Side-chain choices for an antibody against a bacterial nucleotidyl transferase domain

How does an antibody grip a surface where greasy side chains, charges of both signs and polar backbone lie close together? Burying hydrocarbon is favorable, but burying a polar group costs energy unless a partner replaces the water it loses. That is the problem posed by a patch of helices, strands and loops on our target, a bacterial polymerase nucleotidyl transferase domain-containing protein.

The target sequence: MVDRIVRGFAPEQVILFGSYARGEADKDSDVDLLVVLPKIEGSRRQKCVDIRVALHAMGLAKDIVILTPEELAAEKTISGTIGRAVEREGRILYERTH

The starting antibody Fv: VH: EVQLVQSGAEVKKPGSSVKVSCKASGGSFSIYLISWVRQAPGQGLEWMGVIDPSLGRTNYAQKFQGRVTITADESTSTAYMELSSLRSEDTAVYYCARSRGYLSGLYSWGQGTLVTVSS VL: NFMLTQPHSVSESPGKTVTISCTRSSGSISGNFLQWYQQRPGSAPTTVIYEGSNRPSGVPDRFSGSIDSSSNSASLTISGLKTEDEADYYCQSADWKYLIQVFGGGTKLTVL

Folding the sequences together gives this model.
Amino acid sequence: MVDRIVRGFAPEQVILFGSYARGEADKDSDVDLLVVLPKIEGSRRQKCVDIRVALHAMGLAKDIVILTPEELAAEKTISGTIGRAVEREGRILYERTH
Amino acid sequence: EVQLVQSGAEVKKPGSSVKVSCKASGGSFSIYLISWVRQAPGQGLEWMGVIDPSLGRTNYAQKFQGRVTITADESTSTAYMELSSLRSEDTAVYYCARSRGYLSGLYSWGQGTLVTVSS
Amino acid sequence: NFMLTQPHSVSESPGKTVTISCTRSSGSISGNFLQWYQQRPGSAPTTVIYEGSNRPSGVPDRFSGSIDSSSNSASLTISGLKTEDEADYYCQSADWKYLIQVFGGGTKLTVL
């Protein structure tokens, strides 16, 4: 799962959030992933679809959100955003080594 | 160029606890995970657990669940590992090491702390 | 949970090439989450390969890593062996679901 994201999209980070990050997941829970991309060119919706398609055969239900590093930093203080949720409970699965 | 400097060697009796410190110098904890890995004499590396210092979130290897407590103090850039109910089998060198994510490798290792448990 | 199995020891002469294997017991091995560490006697481990095949700055290019999906294994290859390469070598990987890390049992490399 994370391996395909890293190979296919060269993210800066892949961050787990939601019920899996809190240790509260059940059989019906989605895996919530934030994919931090250095830049997002073109349609954000299409980029999320491309990531989901790359993961389609992996089994678990997945919810993919994308942000740039700048957008993530901006969202950390804004209630109701993914950046805020990630700041409170996010578990960094992968970070690119430069 | 962050260096991890650990507390000195300790000799402990069975049934007691030990707390080893791991201080980052030349940098900050803010975006790193701190893992603890031990190595018994003549044996391999054994991962014990990890903390995200910014969240205070921990994960432990099942073998140590209930006996290990990993904490961090961001203000002093120091992580701690406490192991309770010590047995002679807990004699080992205890290392701290940094990673950038839970699936990422350990890339900056402390010098190690020898803990000897003897009656 | 899974295990990483390494040969207990390997040996080879200076100038030659050695390969150390690391086989994952269950689940597919992933290069993006596979590391190799070198540990000399009395010292902390140091990274020689990260993410399957990448070398940190300062690691000689005679160290290389590879993944073989068909055997579910990783390999560390050291060419042009030098006596200074004599050390213990560990592979390591992680499990995203339980957020745990696993080390191989280690391989003692002797350079004769």
């Amino acid at each position: 799962m994370v391996d395909r994201i890293v190979r296919g999209f060269a993210p800066e980070q892949v961050i787990l959030f939601g019920s899996y990050a809190r240790g509260e997941a059940d059989k019906d829970s989605d895996v919530d992933l934030l994919v931090v991309l250095p830049k997002i060119e073109g349609s954000r919706r299409q980029k999320c679809v491309d990531i989901r398609v790359a993961l389609h055969a992996m089994g678990l239900a997945k919810d993919i959100v994308i942000l740039t590093p700048e957008e993530l930093a901006a969202e950390k203080t804004i209630s109701g955003t993914i950046g805020r949720a990630v700041e409170r409970e996010g578990r960094i699965l992968y970070e690119r080594t430069h | 160029e962050v260096q991890l400097v650990q507390s000195g060697a300790e000799v402990k009796k069975p049934g007691s606890s030990v707390k080893v410190s791991c201080k980052a110098s030349g940098g900050s904890f803010s975006i790193y995970l701190i893992s603890w890995v031990r190595q018994a004499p003549g044996q391999g590396l054994e991962w014990m657990g990890v903390i995200d210092p910014s969240l205070g979130r921990t994960n432990y290897a099942q073998k140590f669940q209930g006996r290990v407590t990993i904490t961090a103090d961001e203000s002093t850039s120091t992580a701690y590992m406490e192991l309770s109910s010590l047995r002679s089998e807990d004699t080992a060198v205890y290392y701290c090491a940094r990673s950038r994510g839970y699936l990422s490798g350990l890339y900056s290792w402390g010098q190690g702390t020898l803990v000897t448990v003897s009656s | 949970n899974f295990m990483l199995t390494q040969p207990h020891s390997v040996s080879e002469s200076p100038g030659k090439t050695v390969t150390i294997s690391c086989t994952r017991s269950s689940g597919s091995i992933s290069g993006n989450f596979l590391q190799w560490y070198q540990q000399r006697p009395g010292s902390a481990p140091t990274t020689v390969i990260y993410e399957g095949s990448n070398r940190p700055s300062g690691v000689p290019d005679r160290f290389s890593g590879s993944i073989d999906s068909s055997s579910n294994s990783a390999s560390l290859t050291i060419s042009g062996l030098k006596t200074e390469d004599e050390a213990d070598y560990y592979c390591q990987s992680a499990d995203w679901k339980y957020l745990i890390q696993v080390f191989g049992g280690g391989t003692k490399l002797t350079v004769l």

Every structure and outcome here comes from computation, and none has been measured. Antibody residues carry the label VH or VL, with numbering sequential along each chain. Each variant is built from and compared with the reference, the best design so far.

Q: What does VH L103F, in CDR-H3, do to the starting design?

A: It brings a large predicted loss. The leucine rests against target V2 and L93, and its backbone hydrogen-bonds to that of L93. With phenylalanine, no binding arrangement can be modelled reliably. The ring is still hydrophobic, so its bulk or flat shape may be the trouble.

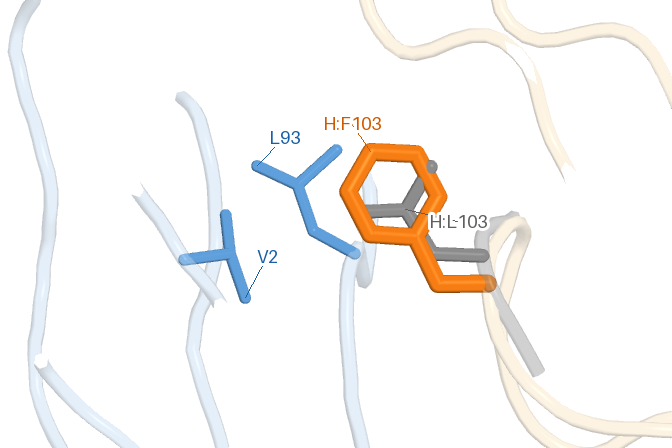
VH L103F beside target V2 and L93, with the old side chain gray, the new one orange and target residues blue. Each close-up shows one of several predicted models, with close polar atoms joined by dashes; only those that persist from model to model count as bonds in the text.

Q: How does VH L103K fare at the same position?

A: The predicted loss is again large, and the antibody's placement is uncertain. Lysine is flexible, but it would probably bring an unpaired charge to the hydrocarbon of target V2 and L93, where leucine sits.

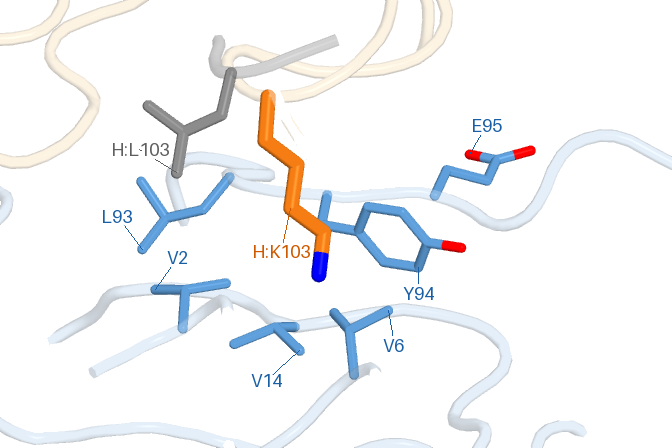
VH L103K, overlaid on the reference pose, with target residues including V2, V6 and L93.

Q: And VH L103N?

A: This too is a large predicted loss, with no dependable complex to inspect. Asparagine is near leucine in size but polar, which suggests that size alone does not satisfy this spot. The starting design remains the reference.

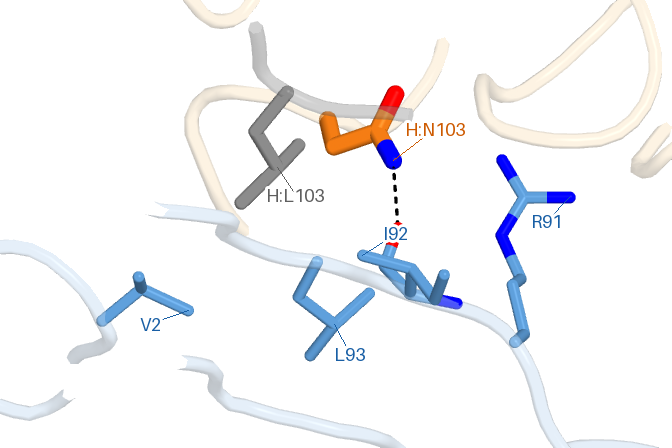
VH L103N with target V2, R91, I92 and L93.

Q: What follows from VH L55K, in CDR-H2?

A: A predicted gain follows, and this variant becomes the reference. Leucine only grazes the target stretch from E87 to G90, whereas lysine settles against R88 and G90. Its long chain and charged tip may suit a polar surface that includes the acidic E87 and E89, although no salt bridge appears.

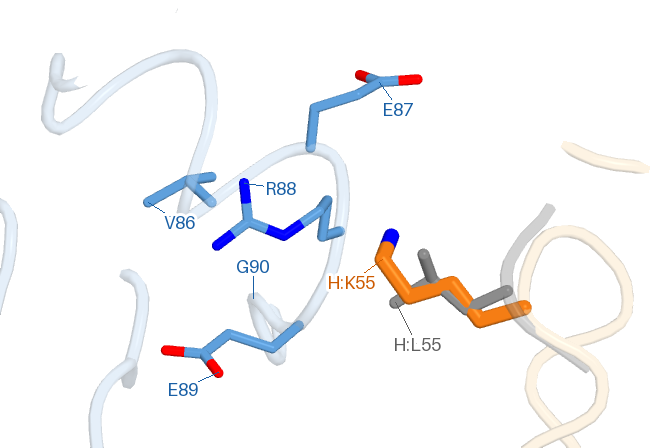
VH L55K alongside target V86 through G90.

Q: What about VL S30G+Y50H, in CDR-L1 and the framework respectively?

A: The pair yields a predicted gain, and both mutations are carried forward. Serine's hydrogen bond to target D3 disappears, leaving glycine only skimming M1 and D3. Tyrosine has marginal contact with target T97 in the reference, and histidine has no lasting partner. Meanwhile, VH R100 comes to lie against T97. These contacts do not readily explain the gain, and neither mutation can be credited alone.

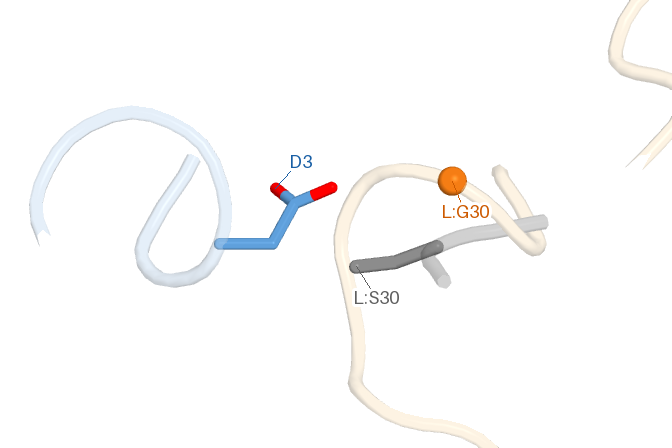
VL S30G near target D3, with the previous binder overlaid on the new pose.

Q: Where does VH R57E+L103W, spanning CDR-H2 and CDR-H3, take us?

A: To a large predicted loss, without a trustworthy pose. In the reference, the arginine hydrogen-bonds to the backbone of target A21 and E89, despite lying against the positive R91. Glutamate would remove that repulsion but cannot donate those bonds. Tryptophan may crowd target V2 and L93, as suspected for phenylalanine. Either mutation could be responsible.

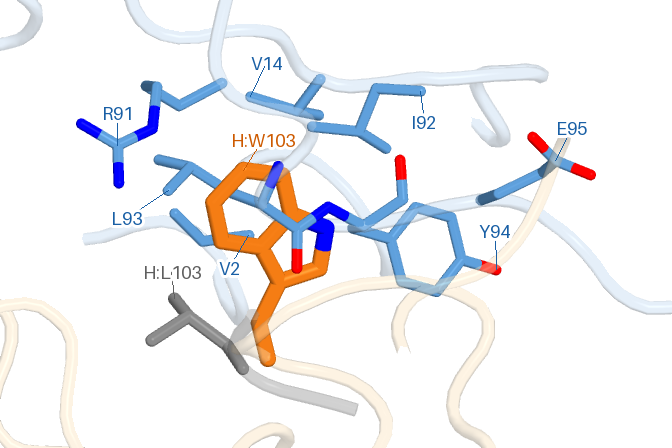
VH L103W, overlaid on the reference pose, with target V2, V14 and R91 through E95.

Q: What is the effect of VH Y102W, in CDR-H3?

A: The result is a large predicted loss. Tyrosine both leans on target R91 and hydrogen-bonds to it. Tryptophan touches R91 and I92 and keeps the backbone bond to I92, but the hydrogen bond to R91 goes. So do the bond from VH N59 to R91 and the contact of VH R100 with target T97. The larger ring seems to disturb the polar network around R91.

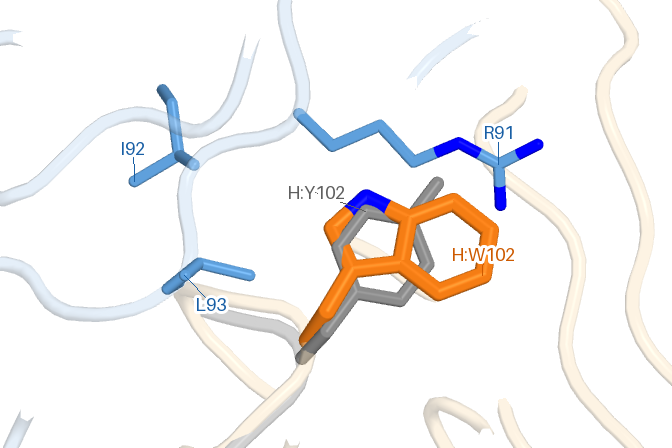
VH Y102W with target R91, I92 and L93.

Q: How does VL K97A, in CDR-L3, compare?

A: It shows a predicted loss. Lysine lies against target Y20, while alanine makes no sustained contact. The neighboring VL W96 also lets go of target Y20 and L60, and VH R100 leaves target T97. The long side chain may both supply contact and help position the tryptophan.

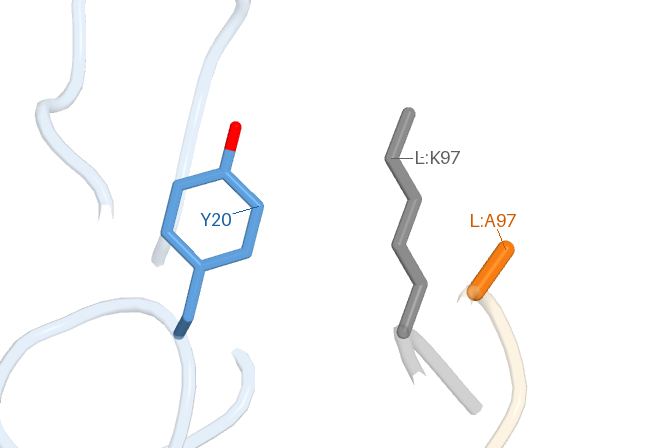
VL K97A beside target Y20.

Q: What happens with VH G101R, in CDR-H3?

A: We get a large predicted loss and an unresolved binding mode. Glycine only brushes target I92, L93 and Y94, but light contact need not mean spare room. Arginine may not fit, or the loop may need backbone angles that glycine adopts most easily.

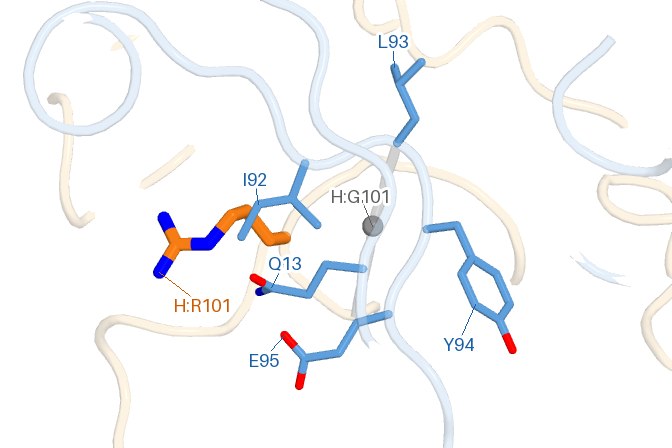
VH G101R, overlaid on the reference pose, with target Q13 and I92 through E95.

Q: One residue along, what does VH Y102M do?

A: It gives a predicted loss, milder than tryptophan's. Methionine keeps the backbone bond to target I92 and adds backbone bonding and contact with L93. VH K55 also reaches target E87, and VL W96 reaches target L93. Yet tyrosine's packing and hydrogen bond with target R91 are gone, and the additions apparently do not compensate.

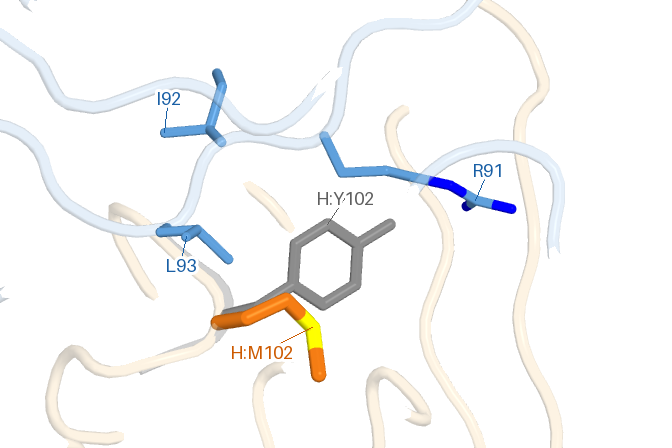
VH Y102M with target R91, I92 and L93.

Q: Back in CDR-L1, what comes of VL G30L?

A: Predicted binding is essentially unchanged, so glycine stays. Where glycine skims target M1 and D3, leucine forms a backbone hydrogen bond with M1. VH R57 trades its bond to the target backbone at A21 for bonds at R88 and G90, and rests on E89. Rearranged contacts need not add up to an advantage.

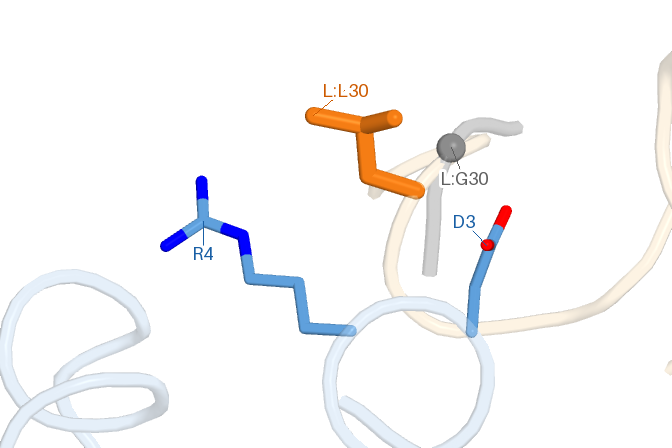
VL G30L near target D3 and R4.

Q: How does VH R57M+L103M turn out?

A: It comes out about level in predicted binding and is not kept. VH M57 gives up arginine's hydrogen bonds but sheds the charge repulsion, lying against target E89 and R91. VH M103 retains the backbone bond and contact with target L93, though not the contact with V2. Methionine seems a tolerable stand-in at both positions, although opposing effects could be cancelling.

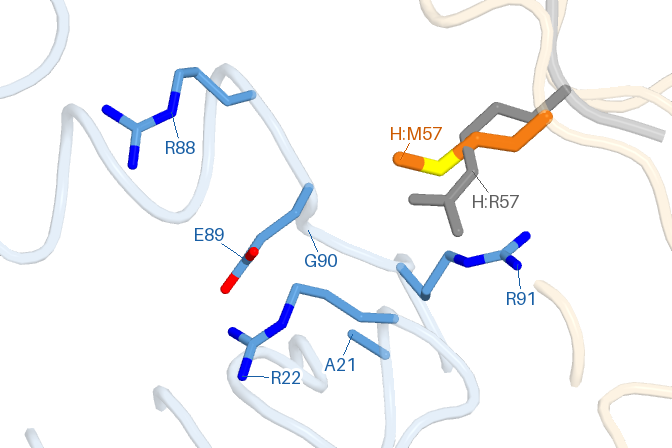
VH R57M with target A21, R22 and R88 through R91.

Q: What of VH G101Y + VL L99P, in CDR-H3 and CDR-L3?

A: Together they produce a large predicted loss. Tyrosine spreads over target I92 through E95, touching more than glycine does, but the pose shifts. Proline largely gives up leucine's contact with target R91, VH Y102 loses its hydrogen bond to R91, and VH R100 leaves target T97. The new packing may come at the expense of the original fit, but the mutations' effects cannot be separated.

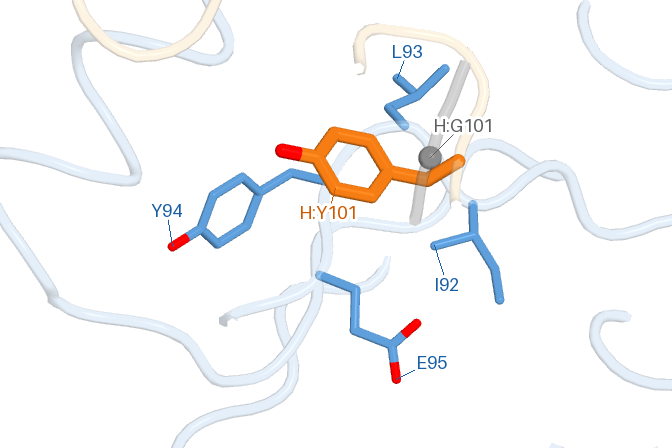
VH G101Y with target I92, L93, Y94 and E95.

Q: What does VH S104N, in CDR-H3, bring?

A: It brings a predicted gain and joins the reference. Serine scarcely reaches target L93 through E95, whereas asparagine lies against Y94 and hydrogen-bonds to the E95 backbone. VH R100 moves from target T97 to a salt bridge with E95, and VL E51 gains a hydrogen bond to target Y94. The longer amide side chain plausibly helps organize this polar cluster.

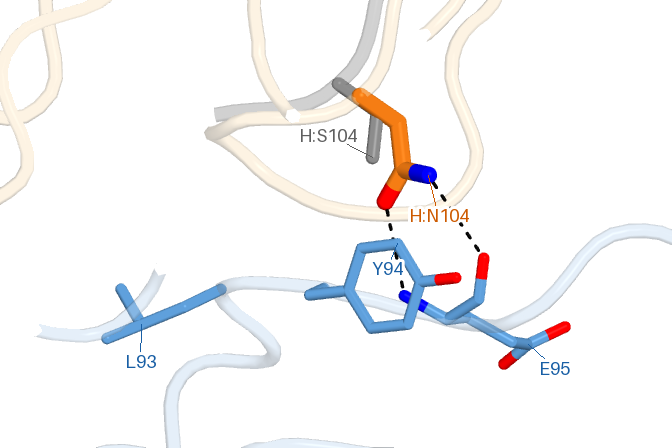
VH S104N with target L93, Y94 and E95.

Q: In the same loop, how does VH G101A+Y102N fare?

A: It suffers a large predicted loss, and no credible complex emerges. The reference has glycine beside the target strand and tyrosine engaging R91 and the backbone of I92 and L93. Alanine may strain the loop, and asparagine lacks the ring that covers R91, but we cannot apportion the blame.

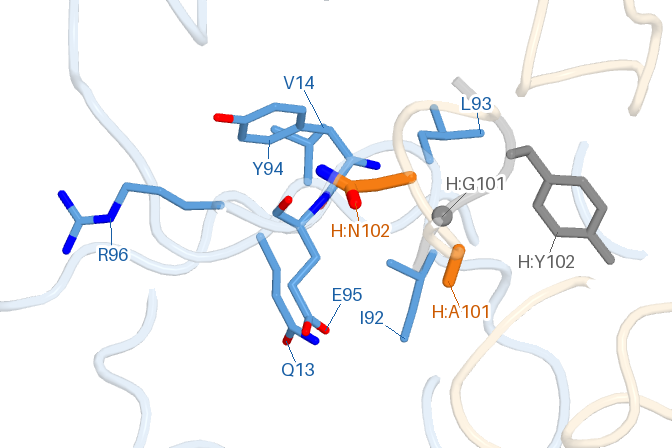
VH G101A+Y102N, overlaid on the reference pose, with target Q13, V14 and I92 through R96.

The best design overall carries VH L55K+S104N and VL S30G+Y50H. It shows a large predicted gain over the start, and its interface is modelled with confidence.

Its sequence: VH: EVQLVQSGAEVKKPGSSVKVSCKASGGSFSIYLISWVRQAPGQGLEWMGVIDPSKGRTNYAQKFQGRVTITADESTSTAYMELSSLRSEDTAVYYCARSRGYLNGLYSWGQGTLVTVSS VL: NFMLTQPHSVSESPGKTVTISCTRSSGSIGGNFLQWYQQRPGSAPTTVIHEGSNRPSGVPDRFSGSIDSSSNSASLTISGLKTEDEADYYCQSADWKYLIQVFGGGTKLTVL

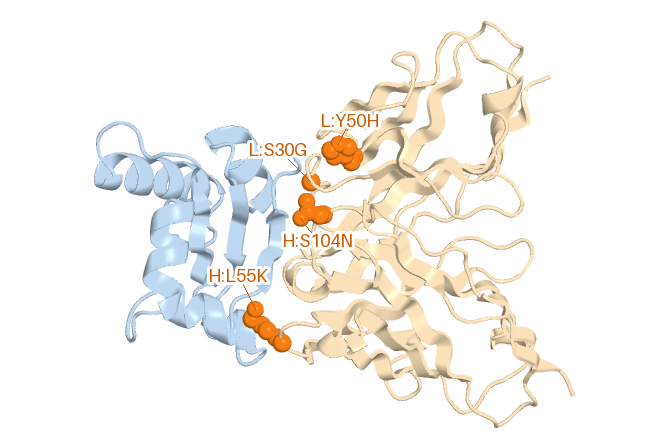
The whole final complex, with the target pale blue, the binder pale orange and side chains that differ from the start as orange spheres.

What, then, does this target want? The predictions favor a CDR-H3 whose backbone pairs with target I92 and L93. Within it, they favor glycine at VH 101, tyrosine at VH 102 to engage target R91, a nonaromatic hydrophobic side chain such as leucine at VH 103, and asparagine at VH 104 against target Y94 and E95.

Around that core, they favor lysine at VH 55, which ends up against target E89, and at VL 97, against target Y20. VH N59 and VL L99 flank target R91, VH R100 pairs with target E95, and VL N32, F33 and W96 cover the target's amino-terminal region. VL 30 and VH 57 appear more forgiving. The predictions argue against aromatic or polar residues at VH 103, bulk at VH 101, and trading the hydrogen bonds to target R91 for more contact elsewhere.